# Recognition of an RNA Pyrophosphohydrolase by a Small Designed Protein

The target is an RNA pyrophosphohydrolase from Verrucomicrobiae; enzymes of this kind remove pyrophosphate from the 5′ end of RNA. The binder is a 63-residue minibinder.

Target sequence: MASYRPNVAAIFRKPKNGRILIGQRNDFKGCWQFPQGGVDKGEDLIGALQREVEEEVGVPPNLYDIVACRTGYRYKFPKGHLKKGLWCGQEQTYFLCDYWGKKSDIKLDLHVREFATVQWIDPKEFELIWVPKFKRAVFKRVFKDFFGVKPKTRRKQKPVT

Starting binder sequence: MRYRLVLEMIDPDGSRIEIYVRRLRNGEYQAFVTKDGNLYGIKDREPSRNRSELVRKAFAAAV

Here is the predicted structure of the unmutated complex.
Amino acid sequence: MASYRPNVAAIFRKPKNGRILIGQRNDFKGCWQFPQGGVDKGEDLIGALQREVEEEVGVPPNLYDIVACRTGYRYKFPKGHLKKGLWCGQEQTYFLCDYWGKKSDIKLDLHVREFATVQWIDPKEFELIWVPKFKRAVFKRVFKDFFGVKPKTRRKQKPVT
Amino acid sequence: MRYRLVLEMIDPDGSRIEIYVRRLRNGEYQAFVTKDGNLYGIKDREPSRNRSELVRKAFAAAV
Repeated sequence: MASYRPNVAAIFRKPKNGRILIGQRNDFKGCWQFPQGGVDKGEDLIGALQREVEEEVGVPPNLYDIVACRTGYRYKFPKGHLKKGLWCGQEQTYFLCDYWGKKSDIKLDLHVREFATVQWIDPKEFELIWVPKFKRAVFKRVFKDFFGVKPKTRRKQKPVT
Repeated sequence: MRYRLVLEMIDPDGSRIEIYVRRLRNGEYQAFVTKDGNLYGIKDREPSRNRSELVRKAFAAAV
């Protein structure tokens, strides 16, 4: 019986203006995501969050406050893409984190570089096409649950001459 | 100093876990946890100067 790998994701929010931190994947420049990663065996969820945040964006725990969390966000991997041979997908827990650090406190190169760059955006400006198809249902629910918004979808494409 | 709600977790079934923290005069912190409005686990946890670690441990014990 296949199961879902536990995963954690950090929604960093600037308390002043409500903008959220998103990162462009270094391995797939068309994709943007939150800092996130799998929960190791024996690791508690906030411990995993703190480790992944420090690894991916270089931010230590004293620079943010976790203020809310929601769990149960599941997605399945595309067929034939079993992670570690045991998992049919991931179950994510999203943590809303008020960020108190400076721009210079975000460091993308302290470990293996996960993000090519980061941006602070208004949640209303997030575009669903920035997310792989198999994750889009989760992102829709996350944005509705945390921000009360629906991510933008692509408008009808005009022919290019 | 009075306790303040600092973290709320909502499970898919609607269960609510809440973590309350207060700062003591000596700069240490104390926490307690509720589940669906009821005290959950041991009250009077050991104080800690590390607020983020205190919250992490309280969350891990509740989840």

All structures and binding outcomes here come from a prediction model; none has been measured in the laboratory.

The target site centers on a strand running from Asp65 to Gly72, flanked by a helix containing Leu45, Ile46 and Gln50, with Asp44 in the loop beside it. Nonpolar side chains, among them Ile66, Val67 and Phe95, lie close to charged ones such as Asp44, Asp65 and Arg74.

The starting binder meets this surface with its first strand and its first helix. On the strand, Leu7 covers target Ile66, Val67 and Ala68, while the backbones of Glu8 and Ile10 hydrogen-bond with the backbone of target Cys69. Met9 lies against target Cys69 and Thr71, and Pro12, in the following loop, also rests on Thr71. On the helix, Arg51 forms a salt bridge with target Asp65 and Arg56 forms one with target Asp44. Phe59 sits among target Leu45, Ile46, Cys69 and Phe95, and Ala60 lies against target Asp44.

Each mutant below is built on the baseline, the best design up to that point.

## V6A

Binding is evaluated for V6A, which helps binding in the prediction. Position 6 is on the first strand, where Val6 makes only marginal contact with target Ile66 and Val67. Ala6 does much the same with a smaller side chain. The visible change is next door: the backbone of Glu8 now also hydrogen-bonds with the backbone of target Val67. That added strand pairing may account for the gain. V6A enters the baseline.

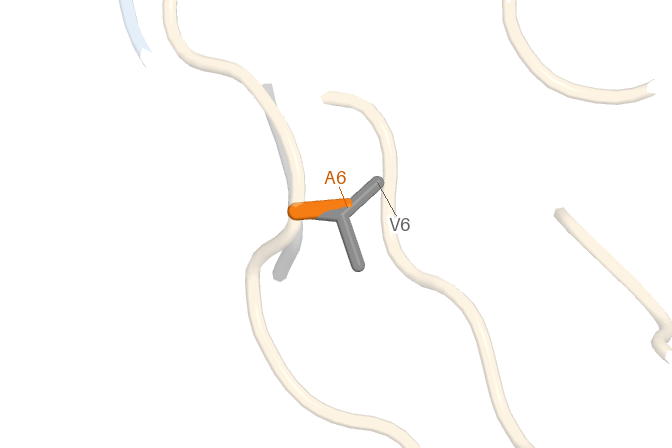
Close-up of V6A, with the old side chain in gray and the new one in orange; target residues would be blue, but none is close enough to be drawn. Each close-up shows one of several predicted models, with close polar atoms joined by dashes; some don't hold up in repeat predictions, and the text doesn't count them.

## E8F with F59V

Once E8F and F59V are introduced, the mutant becomes a much weaker binder, as modelled. In the baseline, Glu8 serves through its backbone, paired with target Val67 and Cys69, while Phe59 on the helix fills a nonpolar patch formed by target Leu45, Ile46, Cys69 and Phe95. The model settles on no reliable placement for the mutant, so its new contacts cannot be read. Valine is smaller than phenylalanine and has no ring, so it probably covers less of that patch, but the two substitutions are not separated. The baseline is unchanged.

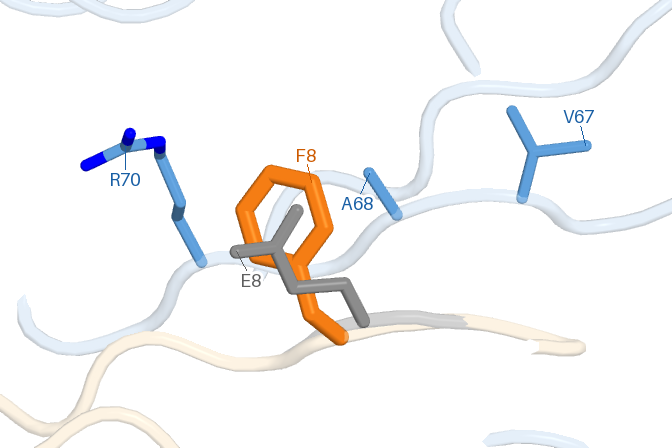
Close-up of E8F, with target Val67, Ala68 and Arg70.

## E53Y with F59W

The predicted interaction between the target and the E53Y/F59W mutant suffers severely. Glu53, on the helix, has only a slight contact with target Gln50, whereas Phe59 is buried against target Leu45, Ile46, Cys69 and Phe95. Again the pose is too uncertain to show what replaces these contacts. Tryptophan keeps the aromatic character but is larger than phenylalanine, so crowding is a possible cause; the share owed to Tyr53 is unknown. Both substitutions are dropped.

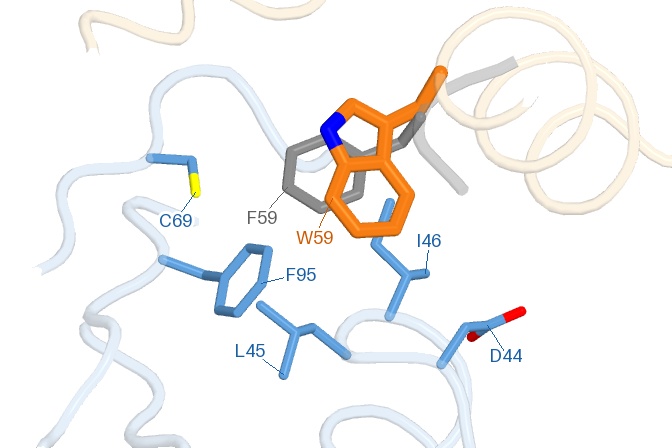
Close-up of F59W, with target Asp44, Leu45, Ile46, Cys69 and Phe95.

## A6L with R56L

In comparison to the baseline, the mutant carrying A6L and R56L shows a large predicted loss of affinity for the target. Ala6 touches target Ile66 and Val67 only lightly. Arg56, on the helix, does more: it lies against target Asp44 and Ile46 and forms a salt bridge with Asp44. Leucine has no charge and cannot form that bridge, which plausibly contributes to the loss. The mutant's pose is unreliable, and the effect of the larger side chain at position 6 is not isolated. The baseline retains Ala6 and Arg56.

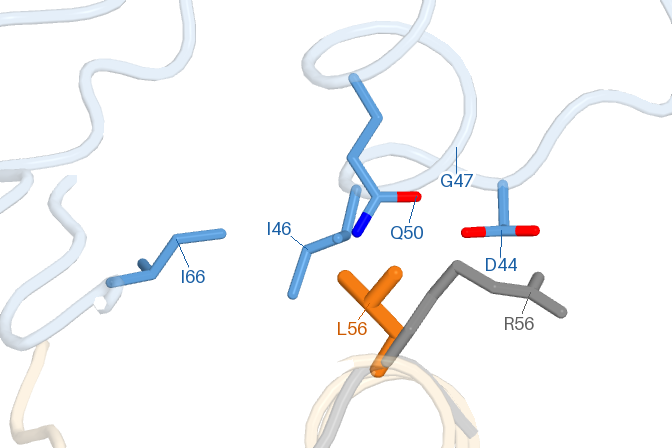
Close-up of R56L, laid onto the earlier design's pose, with target Asp44, Ile46, Gly47, Gln50 and Ile66.

## L7H with P12L

With L7H and P12L tried together, binding to the target drops sharply, per the model. Leu7 is a nonpolar strand residue set against target Ile66, Val67 and Ala68; Pro12 rests on target Thr71 from the loop. Histidine is more polar than leucine and probably suits the nonpolar surface less well. Leucine at position 12 stays nonpolar, and its own effect cannot be told apart here, since the model offers no dependable pose. Neither substitution is kept.

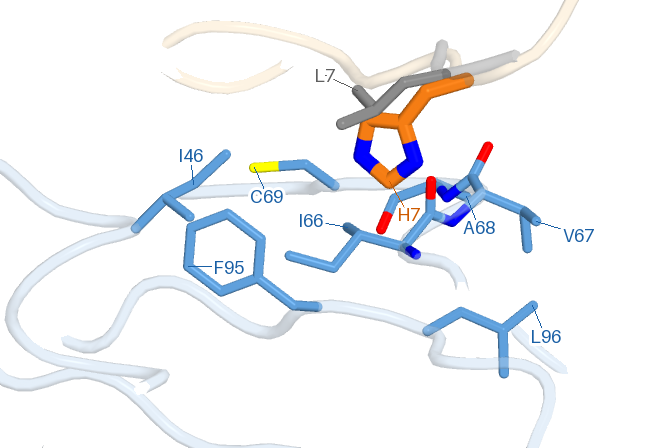
Close-up of L7H, laid onto the earlier design's pose, with target Ile46, Ile66, Val67, Ala68, Cys69, Phe95 and Leu96.

## P12E with I42V

Introducing P12E and I42V into the binder increases its predicted affinity for the target. Pro12 lies against target Thr71; Glu12 instead forms a salt bridge with target Arg74, although it also places its negative charge near target Glu91. Position 42, in a loop, has no lasting contact with the target before or after. The new salt bridge is the likelier source of the gain, but I42V may contribute in a way the contacts do not show. Both substitutions join the baseline.

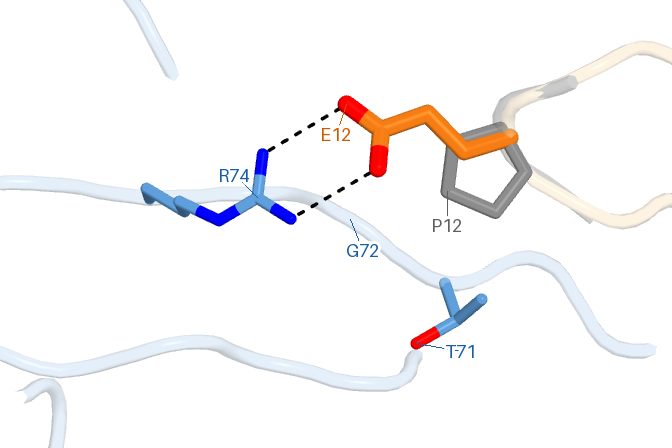
Close-up of P12E, with target Thr71, Gly72 and Arg74.

## I17L with D44G

Binding is evaluated for I17L and D44G together, a pair that helps binding in the prediction. Residue 17 is on the binder's second strand and residue 44 is in a loop of the binder, not to be confused with the target's own Asp44. Neither position makes lasting contact with the target in either version. The contacts therefore do not explain the improvement, nor do they show which substitution matters. Both are carried forward.

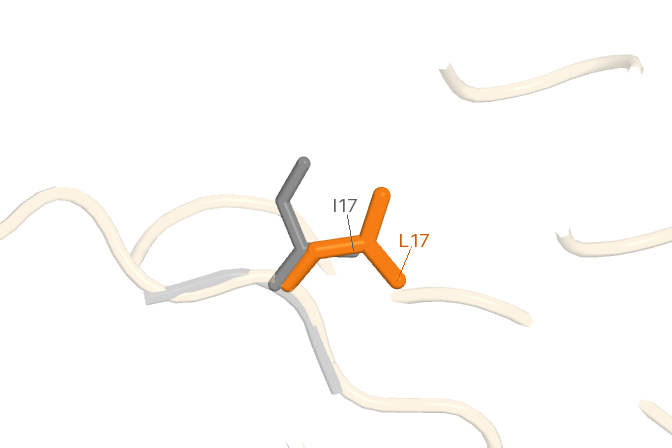
Close-up of I17L, with no target residue close enough to be drawn.

## L7F with E12M

Once L7F and E12M are introduced, the mutant becomes a weaker binder, by prediction. In the baseline, Leu7 lies against target Ile66, and Glu12 touches target Gly72 while bridging to Arg74. Phe7 reaches further, over target Ile66, Val67, Ala68, Cys69 and Phe95, and Met12 rests on Thr71 and Gly72. Yet the bridge to Arg74 disappears, as does the one between binder Arg51 and target Asp65, and Met9 no longer packs against Thr71. The lost charge pairs may outweigh the added nonpolar contact. The baseline keeps Leu7 and Glu12.

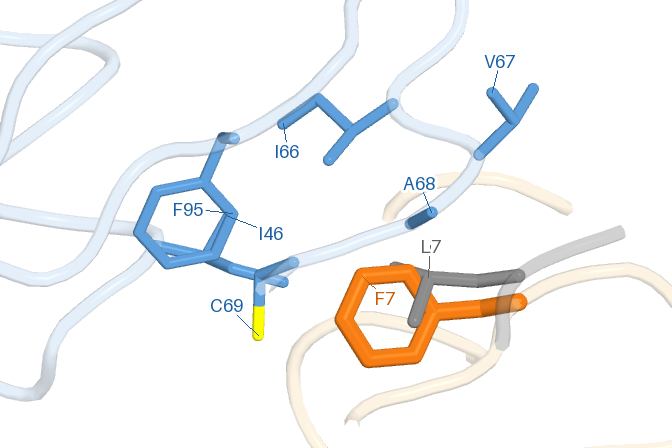
Close-up of L7F, with target Ile46, Ile66, Val67, Ala68, Cys69 and Phe95.

## E12S with V55W

The predicted interaction between the target and the E12S/V55W mutant suffers heavily. Glu12 contributes the salt bridge with target Arg74, despite the nearby like charge of Glu91. Serine is short and uncharged, so it cannot replace that bridge, a plausible part of the loss. Val55, on the helix, has no lasting target contact, so the interface says little about the effect of tryptophan there. No trustworthy pose is available to settle the matter, and both substitutions are left out.

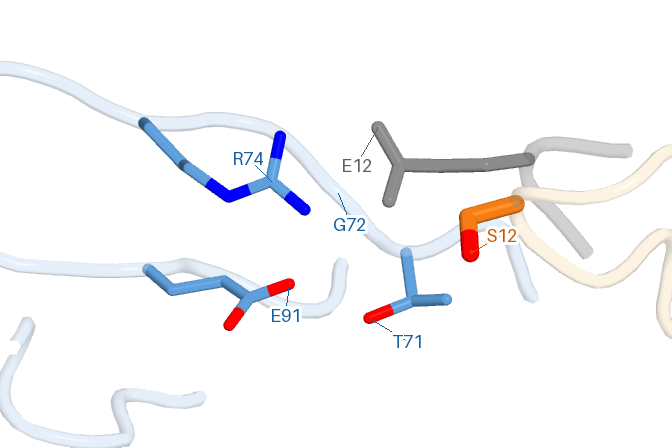
Close-up of E12S, laid onto the earlier design's pose, with target Thr71, Gly72, Arg74 and Glu91.

## I10D with F59W

In comparison to the baseline, the mutant carrying I10D and F59W shows a large predicted loss of affinity. Ile10 pairs through its backbone with target Cys69, and its side chain lies against target Arg70. Aspartate's charge is opposite to that of Arg70, so simple repulsion there does not explain the result. At position 59, the larger tryptophan again replaces the phenylalanine set among Leu45, Ile46, Cys69 and Phe95 of the target, and may fit poorly. With the pose unresolved, the blame cannot be divided. The baseline stands.

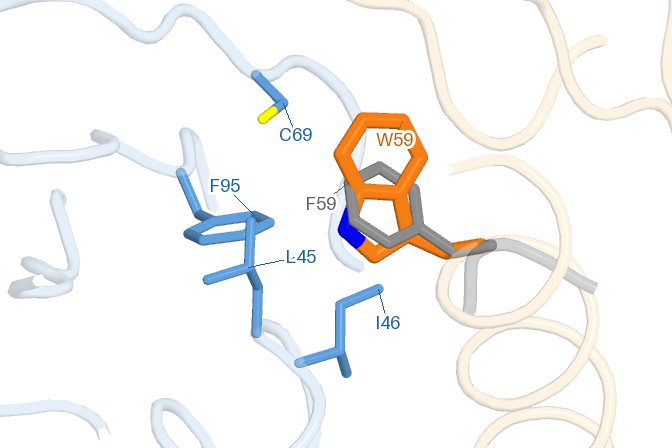
Close-up of F59W, laid onto the earlier design's pose, with target Leu45, Ile46, Cys69 and Phe95.

## S52Y with E53H

With S52Y and E53H tried together, binding to the target falls steeply, per the model. These neighbors on the helix lie at the edge of the interface: Ser52 lightly meets target Gln50 and Pro61, and Glu53 lightly meets Gln50. Tyrosine is much bulkier than serine, so crowding is one possibility, but the model gives no firm arrangement to confirm it. Ser52 and Glu53 remain in the baseline.

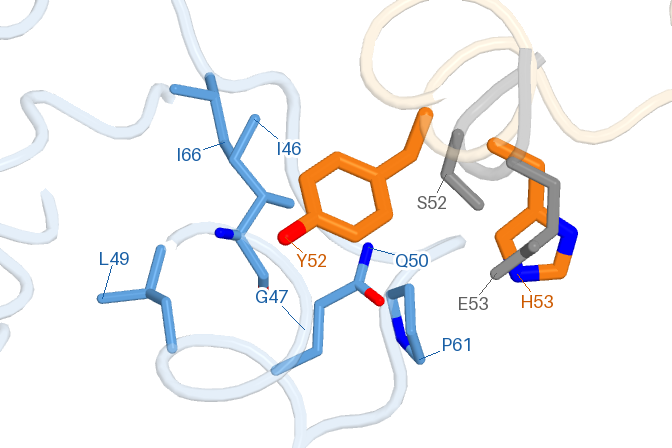
Close-up of S52Y and E53H, laid onto the earlier design's pose, with target Ile46, Gly47, Leu49, Gln50, Pro61 and Ile66.

## R56Q with F59M

Introducing R56Q and F59M into the binder greatly decreases its predicted affinity for the target. Arg56 bridges to target Asp44 and also covers Ile46; Phe59 occupies the patch of Leu45, Ile46, Cys69 and Phe95. Glutamine remains polar but lacks the positive charge, while methionine remains nonpolar but lacks the ring. Losing either feature could plausibly hurt, and the pair does not reveal which matters more. The resulting pose is too doubtful to interpret, and the baseline is retained.

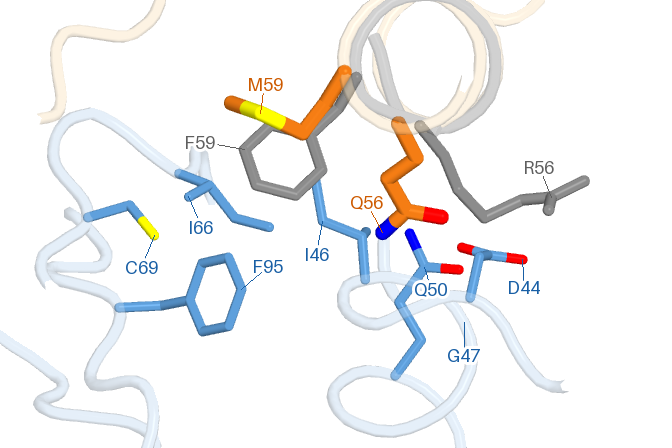
Close-up of R56Q and F59M, laid onto the earlier design's pose, with target Asp44, Ile46, Gly47, Gln50, Ile66, Cys69 and Phe95.

## A6I with V55W

Binding is evaluated for A6I and V55W, which together hurt binding badly in the prediction. Ala6 has a faint contact with target Ile66 and Val67, and Val55 has no lasting one. Both substitutions add bulk, which may disturb the binder or its approach, but the contacts cannot confirm this and the mutant has no dependable pose. Alanine and valine stay in place.

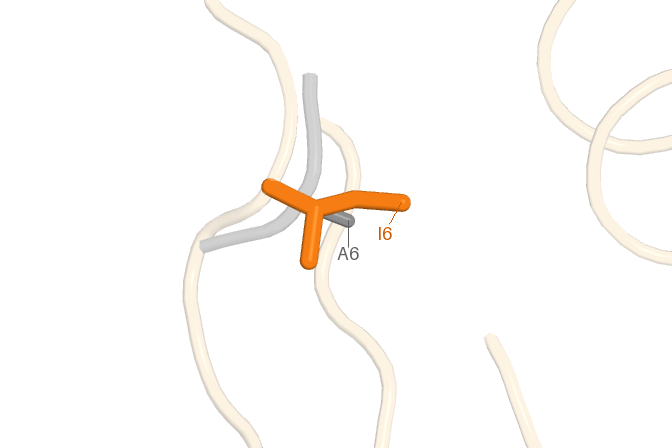
Close-up of A6I, laid onto the earlier design's pose, with no target residue close enough to be drawn.

## I10M with E12Y

Once I10M and E12Y are introduced, the mutant becomes a far weaker binder, as computed. This time the interface can be read. Met10 still lies against target Arg70 and keeps its backbone pairing with Cys69, extending it to Thr71. Leu7 also gains contact with target Ala68. Tyr12 still touches target Gly72, but the salt bridge with Arg74 is gone, and Arg56 no longer packs against target Asp44. The missing charge pair is a reasonable suspect, though the contacts do not fully explain so large a loss. Ile10 and Glu12 are retained.

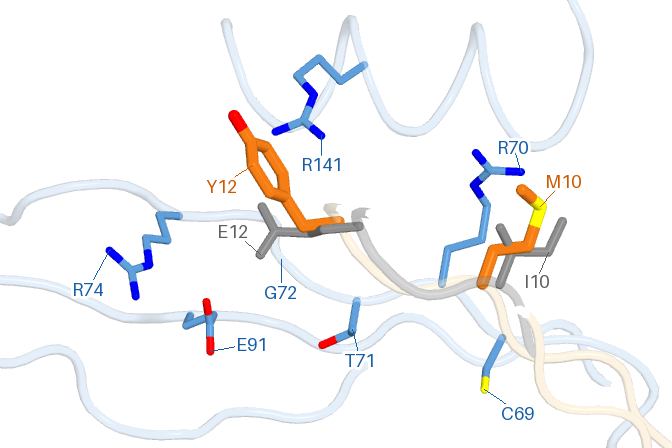
Close-up of I10M and E12Y, with target Cys69, Arg70, Thr71, Gly72, Arg74, Glu91 and Arg141.

## E8K with R56L

The predicted interaction between the target and the E8K/R56L mutant suffers greatly. Glu8 pairs through its backbone with target Val67 and Cys69, and Lys8 reverses the side chain's charge. Leu56 cannot form the salt bridge that Arg56 makes with target Asp44, which probably weakens the helix's hold. The model finds no convincing pose, so the part played by Lys8 stays open. The baseline does not change.

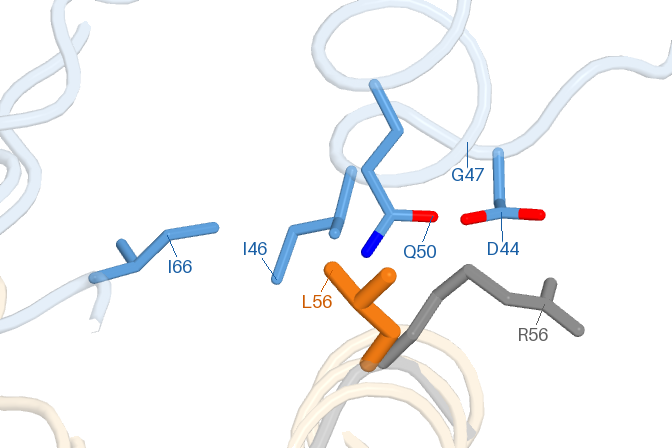
Close-up of R56L, laid onto the earlier design's pose, with target Asp44, Ile46, Gly47, Gln50 and Ile66.

## E8Y with R56L

In comparison to the baseline, the mutant carrying E8Y and R56L shows a large predicted loss of affinity for the target. Tyr8 exchanges a charged strand side chain for a bulky aromatic one, at a position whose known contacts with target Val67 and Cys69 come from the backbone. Leu56 again removes the charge that faces target Asp44, a likely contributor. As the pose is unresolved, the effect of Tyr8 cannot be separated. Glu8 and Arg56 stay.

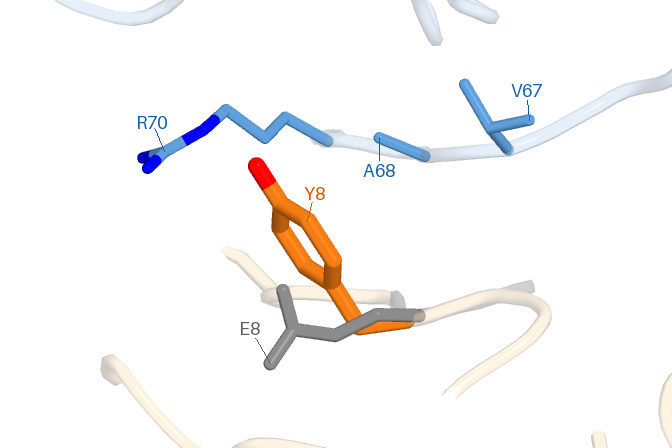
Close-up of E8Y, with target Val67, Ala68 and Arg70.

## The final design

The overall best design carries V6A, P12E, I42V, I17L and D44G. It is predicted to bind far better than the starting binder.

Final binder sequence: MRYRLALEMIDEDGSRLEIYVRRLRNGEYQAFVTKDGNLYGVKGREPSRNRSELVRKAFAAAV

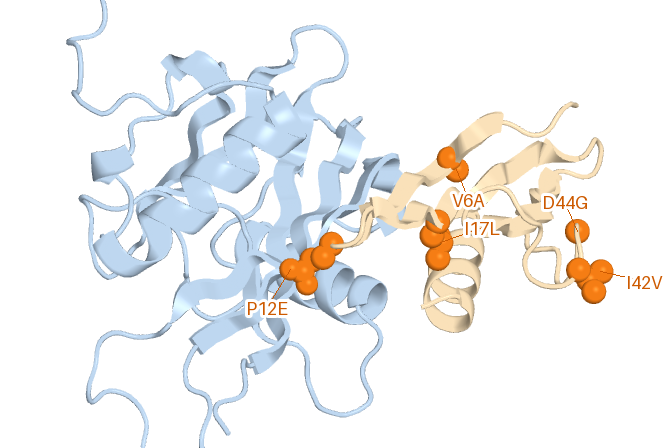
The whole final complex, with the target in pale blue, the binder in pale orange, and the side chains that differ from the start as orange spheres.

## What this target wants from a binder

The predictions favor a strand that pairs through its backbone with target Val67 and Cys69, the role of Glu8 and Ile10. Phenylalanine, lysine and tyrosine at position 8, and aspartate and methionine at position 10, all appear in weaker mutants, but always beside another substitution. Keeping the original residues is therefore the cautious choice, not a proven requirement. Position 6 favors a small side chain: alanine helps on its own, while leucine and isoleucine occur only in losing pairs. At position 7, leucine against target Ile66 is preferred to histidine or phenylalanine, with the same reservation.

Charge should be matched to the target. The predictions favor a negative side chain at position 12 to meet target Arg74; leucine, methionine, serine and tyrosine there all accompany losses. They also favor arginine at position 56, facing target Asp44, since leucine and glutamine appear only in much weaker mutants. Arg51, opposite target Asp65, was never varied, but its salt bridge persists in the final design.

Position 59 favors phenylalanine among target Leu45, Ile46, Cys69 and Phe95. Valine, methionine and tryptophan all coincide with large losses, which suggests that both size and shape matter, although none was tested alone. At the helix edge, bulky replacements for Ser52, Glu53 and Val55 are best avoided until they are examined singly. Finally, the gain with I17L and D44G is a reminder that substitutions away from the interface can matter even when contacts offer no explanation.